# Fitting a nanobody to a RelE/ParE family toxin

How can a binder grip helices on which greasy side chains alternate with long, charged ones? It must cover hydrocarbon without stranding a charge away from water. The target here is a type II toxin-antitoxin system RelE/ParE family toxin from Anaerovibrio, possibly a single domain of it.

Target sequence: MYNIRFYEDENGISETREYIRSIISKQDKNNRIKANKINDYMKVLRANGTRAGKPFVKHIDGDIWELRPLDDRFMFALWTGQTFLILNHFVKKSQKTPKREIDKAKSMLKNYVGRIGRDE

Starting nanobody (VHH): QVQLQESGGGVVGPGGSLRLACAFSGRRFSDTFMAWFRQTPGEERDFVAAIDWKNGRTSYGDFVEGRFTITRDNAKNTVNLQMNFLKPEDTADYYCAAYVFEGGWEFRMYWGQGTQVTVSS

Co-folded model of the target and the binder:
Amino acid sequence: MYNIRFYEDENGISETREYIRSIISKQDKNNRIKANKINDYMKVLRANGTRAGKPFVKHIDGDIWELRPLDDRFMFALWTGQTFLILNHFVKKSQKTPKREIDKAKSMLKNYVGRIGRDE
Amino acid sequence: QVQLQESGGGVVGPGGSLRLACAFSGRRFSDTFMAWFRQTPGEERDFVAAIDWKNGRTSYGDFVEGRFTITRDNAKNTVNLQMNFLKPEDTADYYCAAYVFEGGWEFRMYWGQGTQVTVSS
């Protein structure tokens, strides 16, 4: 079983956690479905890691993976041997992951490792 | 386990004020949003106000128009909703809710049983 951690910047701000908070504050049916799917997919990642495969996860580039609940996309990487780091979020607009989002995820991972290190 | 208990509902005339309180108990939460919602019969719940327990940041539903203020009391583990300039359309059941991130990744939403606010013309 893996641990999941959200990326936080130097000020303690996590864009992915803030996104999740924003959707659960909306009580309409669509946002409740989104929230439930995000929880379900996080449980699958925690239980199985990247061996979960499609439709749950997709390898993107290098260390970067993508968690795919409905139209939400969460970029993530294995930060340590047992901990996944959730990096950035975007909403799917096309079949391909935008290069900008991949570059952002790589930058965030590098920043986090530089600030926090790796526990191994 | 989380338990939420609302109080402070009642009947007031138009333009009046009420102060709702929500006490929560169970385990302590450092990464929690507390919120108020309201519901009239046959409708979905409307977002009223929220406060980030950690940093005190607040947000409000559009219909509030500056009339309500959400605050927290860390010592008492309570969240308060000061409601001023009440209108008949504010008549509803008011629910306290807590959004909790368990283990830093799984979020759950807990609800109180509600307290009735009636603004009679």
């Amino acid at each position: 079983m893996y641990n999941i951690r959200f990326y936080e910047d130097e000020n303690g701000i996590s864009e992915t956690r803030e996104y999740i908070r924003s959707i659960i504050s909306k009580q309409d049916k669509n946002n409740r479905i989104k929230a439930n799917k995000i929880n379900d997919y996080m449980k699958v990642l925690r239980a199985n890691g990247t061996r979960a495969g499609k439709p749950f996860v997709k390898h993107i580039d290098g260390d970067i993976w993508e968690l795919r609940p409905l139209d939400d996309r969460f970029m993530f990487a294995l930060w340590t041997g047992q901990t996944f780091l959730i990096l950035n979020h975007f909403v799917k607009k096309s079949q391909k992951t935008p290069k900008r989002e991949i570059d952002k995820a790589k930058s965030m991972l590098k920043n986090y490792v530089g600030r926090i290190g790796r526990d191994e | 386990q989380v338990q939420l208990q609302e109080s402070g509902g009642g009947v007031v005339g138009p333009g009046g004020s009420l102060r709702l309180a929500c006490a929560f108990s169970g385990r302590r939460f450092s990464d929690t949003f507390m919120a108020w919602f309201r519901q009239t019969p046959g409708e979905e719940r409307d977002f009223v106000a929220a406060i980030d327990w950690k940093n005190g940041r607040t947000s409000y539903g559009d219909f509030v128009e500056g009339r309500f203020t959400i605050t927290r009391d860390n010592a008492k583990n309570t969240v308060n909703l000061q409601m001023n300039f009440l209108k008949p359309e504010d008549t509803a059941d008011y629910y306290c809710a807590a959004y909790v991130f368990e283990g830093g990744w799984e979020f759950r939403m807990y609800w109180g049983q509600g307290t009735q606010v009636t603004v009679s013309s």

All structures and binding effects here are computed estimates that only experiments could confirm. Numbering runs sequentially along each chain, without an antibody scheme. Residues belong to the nanobody unless marked as the target's. Each mutant is built on, and compared with, the best design so far: the incumbent.

## CDR1 and the target's helical face

In CDR1, Asp31 forms salt bridges with target Arg17 and Arg21, and Phe33 rests on that same Arg21. Does p.Asp31Thr/p.Phe33Trp weaken binding?

Prediction: No, it binds much more strongly and becomes the incumbent. Thr31 only grazes target Arg17, while Trp33 spreads across target Arg17, Glu18 and Arg21. Framework Glu44 gains a salt bridge to target Arg32. The broader ring may help, but neither swap is isolated.

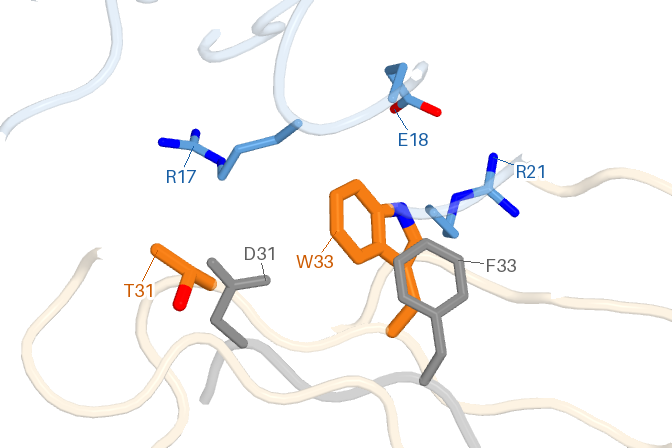
Swaps p.Asp31Thr/p.Phe33Trp beside target Arg17, Glu18 and Arg21, with old side chains gray, new ones orange and target residues blue. Each close-up shows one of several predicted models, with close polar atoms joined by dashes; only those that persist from model to model count as bonds in the text.

Thr31 makes little contact, whereas CDR3's Phe107 nestles among target Ile20, Ile24, Ala35, Ile38 and Asn39, hydrogen-bonding to the last through backbone. How is binding affected by p.Thr31Val/p.Phe107Leu?

Prediction: Very negatively. Val31 has no lasting contact, Leu107 reaches only target Ile20 and Ile24, and Glu106 loses its salt bridge to target Lys43. Leucine may underfill this hydrophobic pocket.

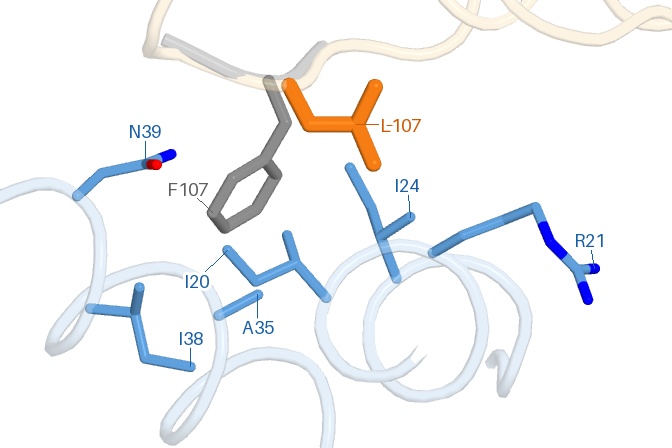
Swap p.Phe107Leu among target Ile20, Ile24, Ala35, Ile38 and Asn39.

## CDR2 and CDR3

In CDR2, Ala50 brushes target Arg21, and Arg57 touches target Ile13 and pairs with target Glu18. CDR3's Tyr99 lies against target Arg21 and Ile24 and hydrogen-bonds to target Ser25. Would skipping p.Ala50Pro/p.Arg57Leu/p.Tyr99Arg mean missing a better binder?

Prediction: No, binding declines. The nanobody docks differently, with Pro50 and Leu57's backbone at target Gln27, and Arg99 at target Ile24 and Asn36. Losing the salt bridge could contribute, though the shifted pose obscures the cause.

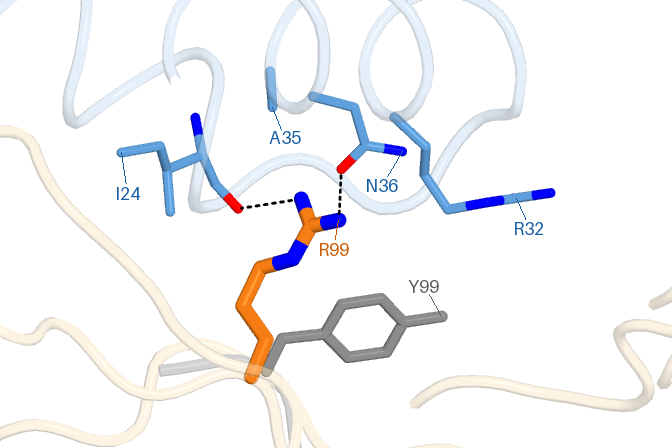
Swap p.Tyr99Arg near target Ile24 and Asn36, with the old binder laid onto the new pose.

Tyr99 holds target Arg21, Ile24 and Ser25, while CDR3's Gly104 skims target strand residues Ile4 and Phe6. How does p.Tyr99Gln/p.Gly104Met bind compared with the incumbent?

Prediction: Far more weakly. No reliable pose emerges, so new contacts are unknown. Glutamine may be too polar for target Ile24, or methionine too bulky for glycine's place.

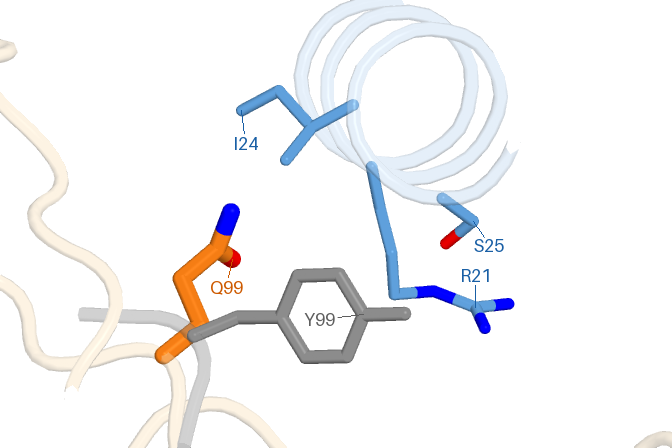
Swap p.Tyr99Gln near target Arg21, Ile24 and Ser25, with the mutant laid onto the earlier pose.

Tyr99 and pocket residue Phe107 both touch target Ile24. Should I expect p.Tyr99Arg/p.Phe107Trp to boost binding?

Prediction: No, expect a steep decline, with no trustworthy docking. Tryptophan may overfill the pocket, and Arg99 may put unwelcome charge near target Arg21.

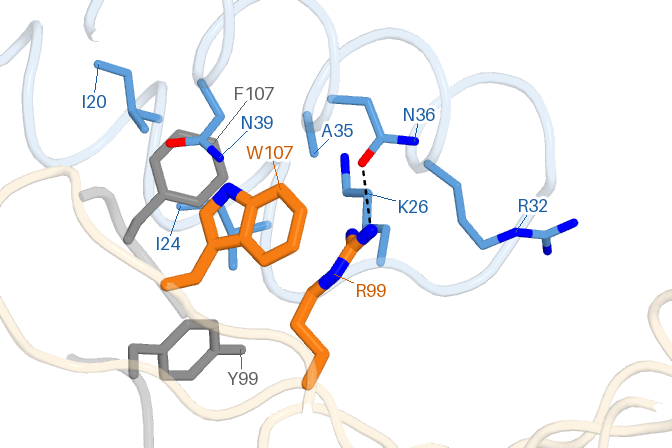
Swaps p.Tyr99Arg/p.Phe107Trp with target Ile20, Ile24, Ala35 and Asn39.

Thr31 grazes target Arg17, CDR3's Phe101 covers target Phe6, Arg17 and Ile20, and Phe107 fills its pocket. True or false: p.Thr31Glu/p.Phe101Ile/p.Phe107Gly would outperform the incumbent.

Prediction: False, it would fall far short. Its placement is uncertain, plausibly because removing both rings sacrifices much hydrophobic surface.

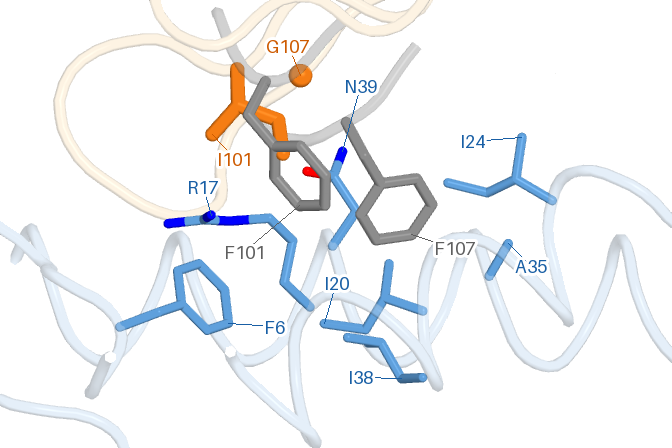
Swaps p.Phe101Ile/p.Phe107Gly with target Phe6, Arg17, Ile20, Ile24 and Ile38.

Late in CDR3, Met109 leans on target Ile24. Does p.Met109Leu weaken binding?

Prediction: No, binding is essentially unchanged, and the incumbent stays. Leu109 makes the same contact, so either hydrophobic side chain seems adequate.

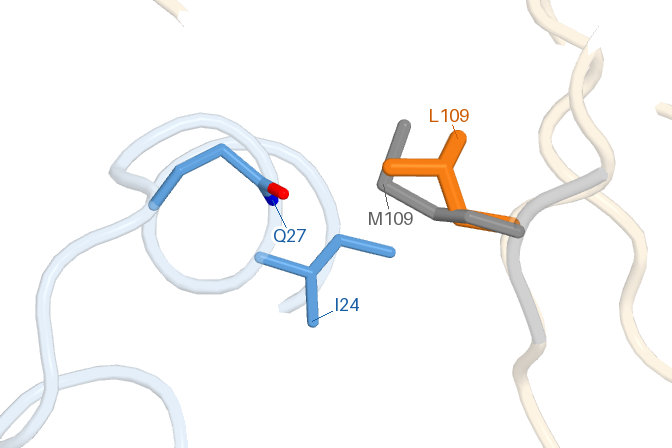
Swap p.Met109Leu beside target Ile24 and Gln27.

CDR2's Asn55 lightly touches target Asn11 and Ile13. How is binding affected by p.Asn55Asp?

Prediction: Very negatively, leaving no credible pose. The shapes are nearly identical, so charge is the suspect: this loop already lies near target Glu18, which might repel another carboxylate.

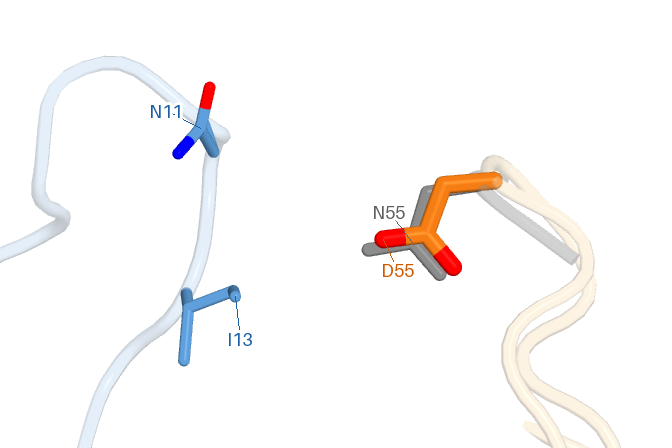
Swap p.Asn55Asp near target Asn11 and Ile13, with the mutant laid onto the earlier pose.

Tyr99 combines packing against target Arg21 and Ile24 with a hydrogen bond to target Ser25. Would skipping p.Tyr99Leu mean missing a better binder?

Prediction: Yes, it binds better and becomes the incumbent. Leu99 keeps the packing without the hydrogen bond, while Trp105 gains contact with target Phe6 and Glu106 packs against target Lys43. Hydrophobic fit apparently matters more here than the hydroxyl.

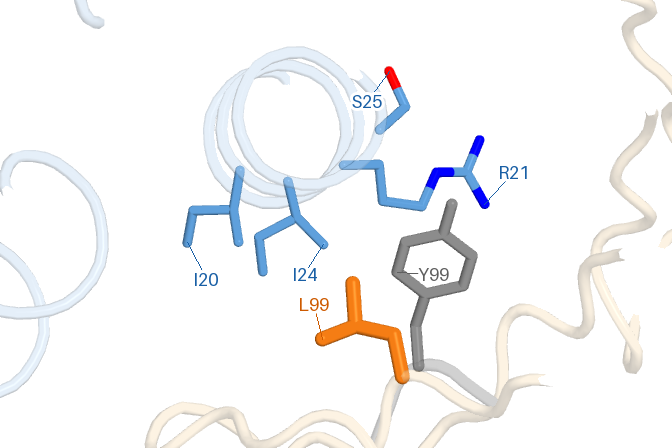
Swap p.Tyr99Leu beside target Arg21, Ile24 and Ser25.

## The loop tips

At CDR3's tip, Gly103 just reaches target Ile4. How does p.Gly103Arg bind compared with the incumbent?

Prediction: More tightly, so it takes over. Arg103 sits near target Arg46, a like-charge pairing that does not explain the gain.

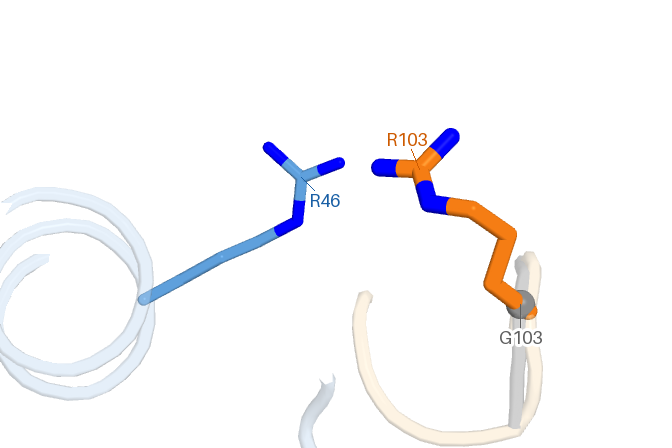
Swap p.Gly103Arg beside target Arg46.

CDR1's Thr32 grazes target Arg21, Arg103 neighbors target Arg46, and Gly104 skims target Phe6. Should I expect p.Thr32Ile/p.Arg103Ser/p.Gly104Phe to boost binding?

Prediction: No, expect a large drop. Ile32 has no steady partner, and Ser103 and Phe104 merely brush the target's strand. Asp52 loses its salt bridge to target Arg21, and Trp105 leaves target Phe6. The loop may need glycine's flexibility at 104, though either other swap could be responsible.

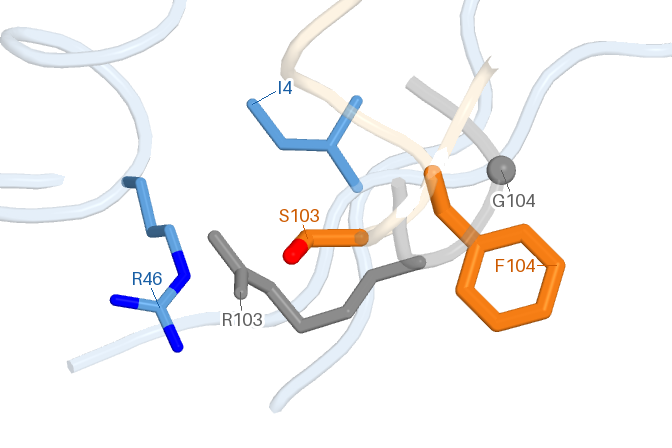
Swaps p.Arg103Ser/p.Gly104Phe near target Ile4 and Arg46.

Trp33 now rests on target Arg21. True or false: p.Trp33Phe would outperform the incumbent.

Prediction: False, the two would roughly tie, so Trp33 stays. Phe33 covers target Arg17 and Arg21. Lys54 gains a salt bridge to target Glu8, while those from Glu44 and Asp52 disappear. Either ring seems to serve here, which cautions against crediting tryptophan alone for the first mutant's gain.

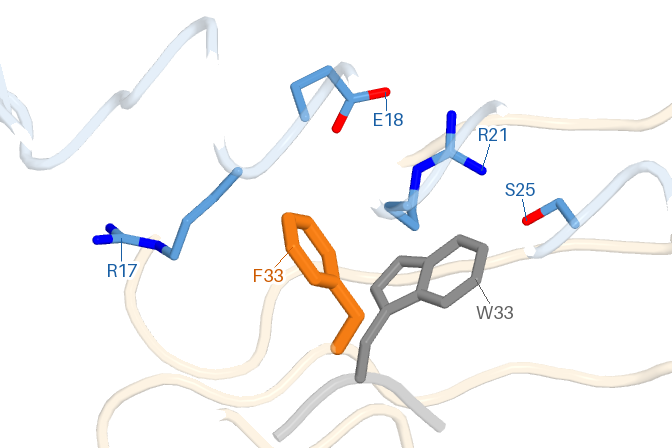
Swap p.Trp33Phe beside target Arg17, Glu18, Arg21 and Ser25.

## CDR1 and the flanks of CDR3

Thr31 now lies against target Arg17, CDR3's Glu102 has no steady partner, and Met109 touches target Ile24. Does p.Thr31Asp/p.Glu102Arg/p.Met109Leu weaken binding?

Prediction: No, it binds more strongly, and all three swaps carry forward. Asp31 keeps the packing and adds a backbone hydrogen bond with target Arg21. Arg102 remains unengaged, Leu109 stays on target Ile24, and Glu44 gains contact with target Gln27. Since p.Met109Leu alone was neutral earlier, the other swaps are likelier contributors; an acid near two arginines is chemically reasonable.

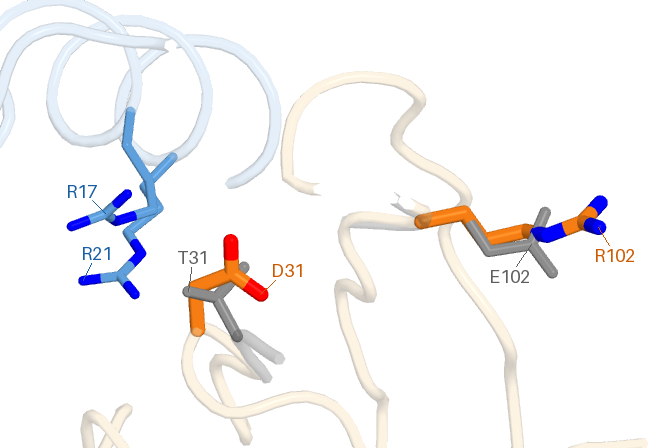
Swaps p.Thr31Asp/p.Glu102Arg with target Arg17 and Arg21.

CDR1's Arg28 makes no lasting target contact. How is binding affected by p.Arg28Ile?

Prediction: Hardly at all, and Arg28 stays. Ile28 is equally detached, suggesting that this position lies outside the interface.

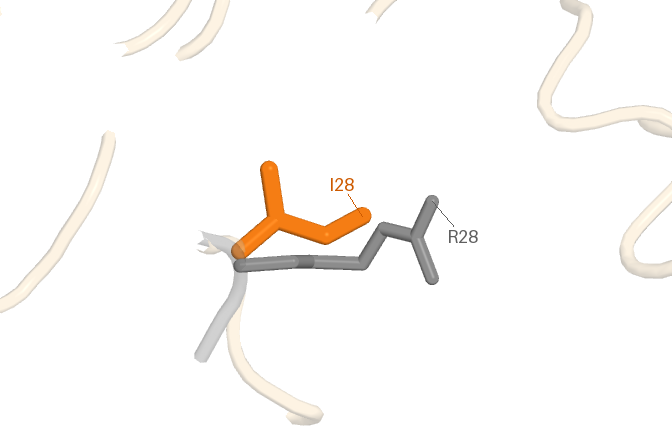
Swap p.Arg28Ile, with no target residue close enough to draw.

Asp31 engages target Arg17 and Arg21, Leu99 spans target Arg21 and Ile24, and Leu109 also touches that isoleucine. Would skipping p.Asp31Ser/p.Leu99Val/p.Leu109His mean missing a better binder?

Prediction: No, binding declines sharply. Ser31 and His109 preserve their predecessors' contacts, but Val99 no longer reaches target Arg21, and Glu44 leaves target Gln27. Shorter reach at 99, lost charge at 31 and added polarity at 109 could each cost something.

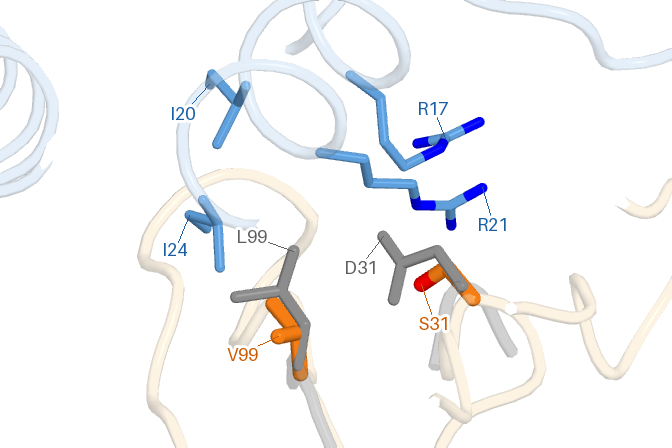
Swaps p.Asp31Ser/p.Leu99Val near target Arg17, Ile20, Arg21 and Ile24.

Asp31 meets the target's arginines, while Phe107 sits among target Ile20, Ala35, Ile38 and Asn39. How does p.Asp31Ser/p.Phe107Asp bind compared with the incumbent?

Prediction: Far more weakly. Neither new residue holds a steady contact, and Leu99 slips off target Arg21. A carboxylate is costly to bury and probably cannot replace the ring.

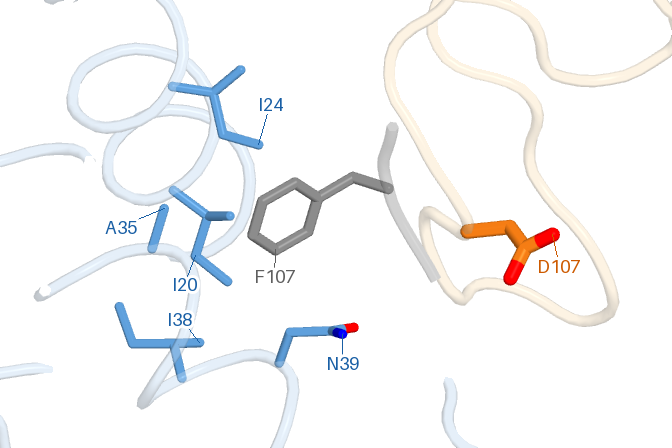
Swap p.Phe107Asp among target Ile20, Ile24, Ala35, Ile38 and Asn39.

Thr32 brushes target Arg21, and Leu99 lies against target Arg21 and Ile24. Should I expect p.Thr32Met/p.Leu99Arg to boost binding?

Prediction: No, expect a large decline and no dependable pose. Every mutant carrying Arg99 fares worse, consistent with repulsion from target Arg21, although that swap never appears alone.

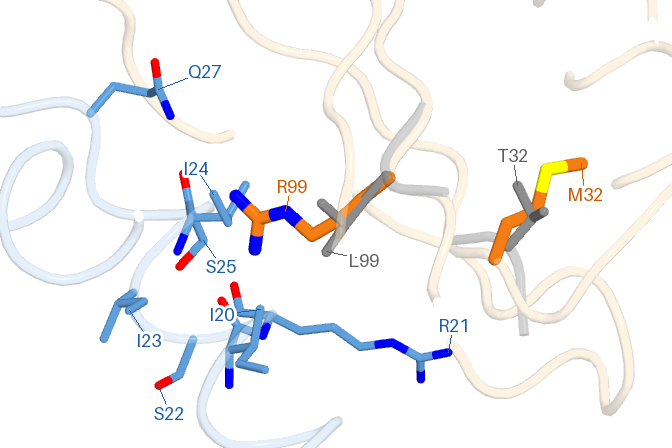
Swaps p.Thr32Met/p.Leu99Arg near target Arg21, Ile24 and Ser25, with the mutant laid onto the earlier pose.

## The whole interface

The best design differs from the start by p.Phe33Trp/p.Tyr99Leu/p.Glu102Arg/p.Gly103Arg/p.Met109Leu, with Asp31 restored. It is predicted to bind far better than the start, through a confidently modelled interface.

Final sequence: QVQLQESGGGVVGPGGSLRLACAFSGRRFSDTWMAWFRQTPGEERDFVAAIDWKNGRTSYGDFVEGRFTITRDNAKNTVNLQMNFLKPEDTADYYCAALVFRRGWEFRLYWGQGTQVTVSS

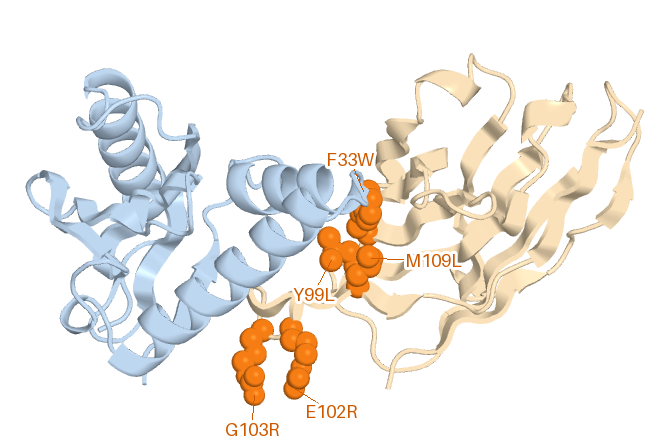
The final complex, with the target pale blue, the binder pale orange and side chains that differ from the start as orange spheres.

The predictions favor a hydrophobic CDR3. Phe107 fills the pocket between the target's helices, Phe101 covers target Phe6, Arg17 and Ile20, and Trp105, never swapped, spans target Ile4, Phe6, Met42, Lys43 and Arg46. Target Ile24 suits leucine at 99 and either leucine or methionine at 109.

Around this core, they favor an aromatic ring at 33 against target Arg21 and retain salt bridges from Asp52, Glu44 and Glu106 to target Arg21, Arg32 and Lys43, respectively. Arginine at 103 is preferred to glycine for unclear reasons, while Asp31 and Arg102 are supported only as part of a combination.

The clearest thing to avoid is aspartate at 55. On the weaker evidence of combined swaps, the predictions also disfavor replacing Phe107, placing polar, charged or shorter side chains at 99, and adding bulk at 32 or 104.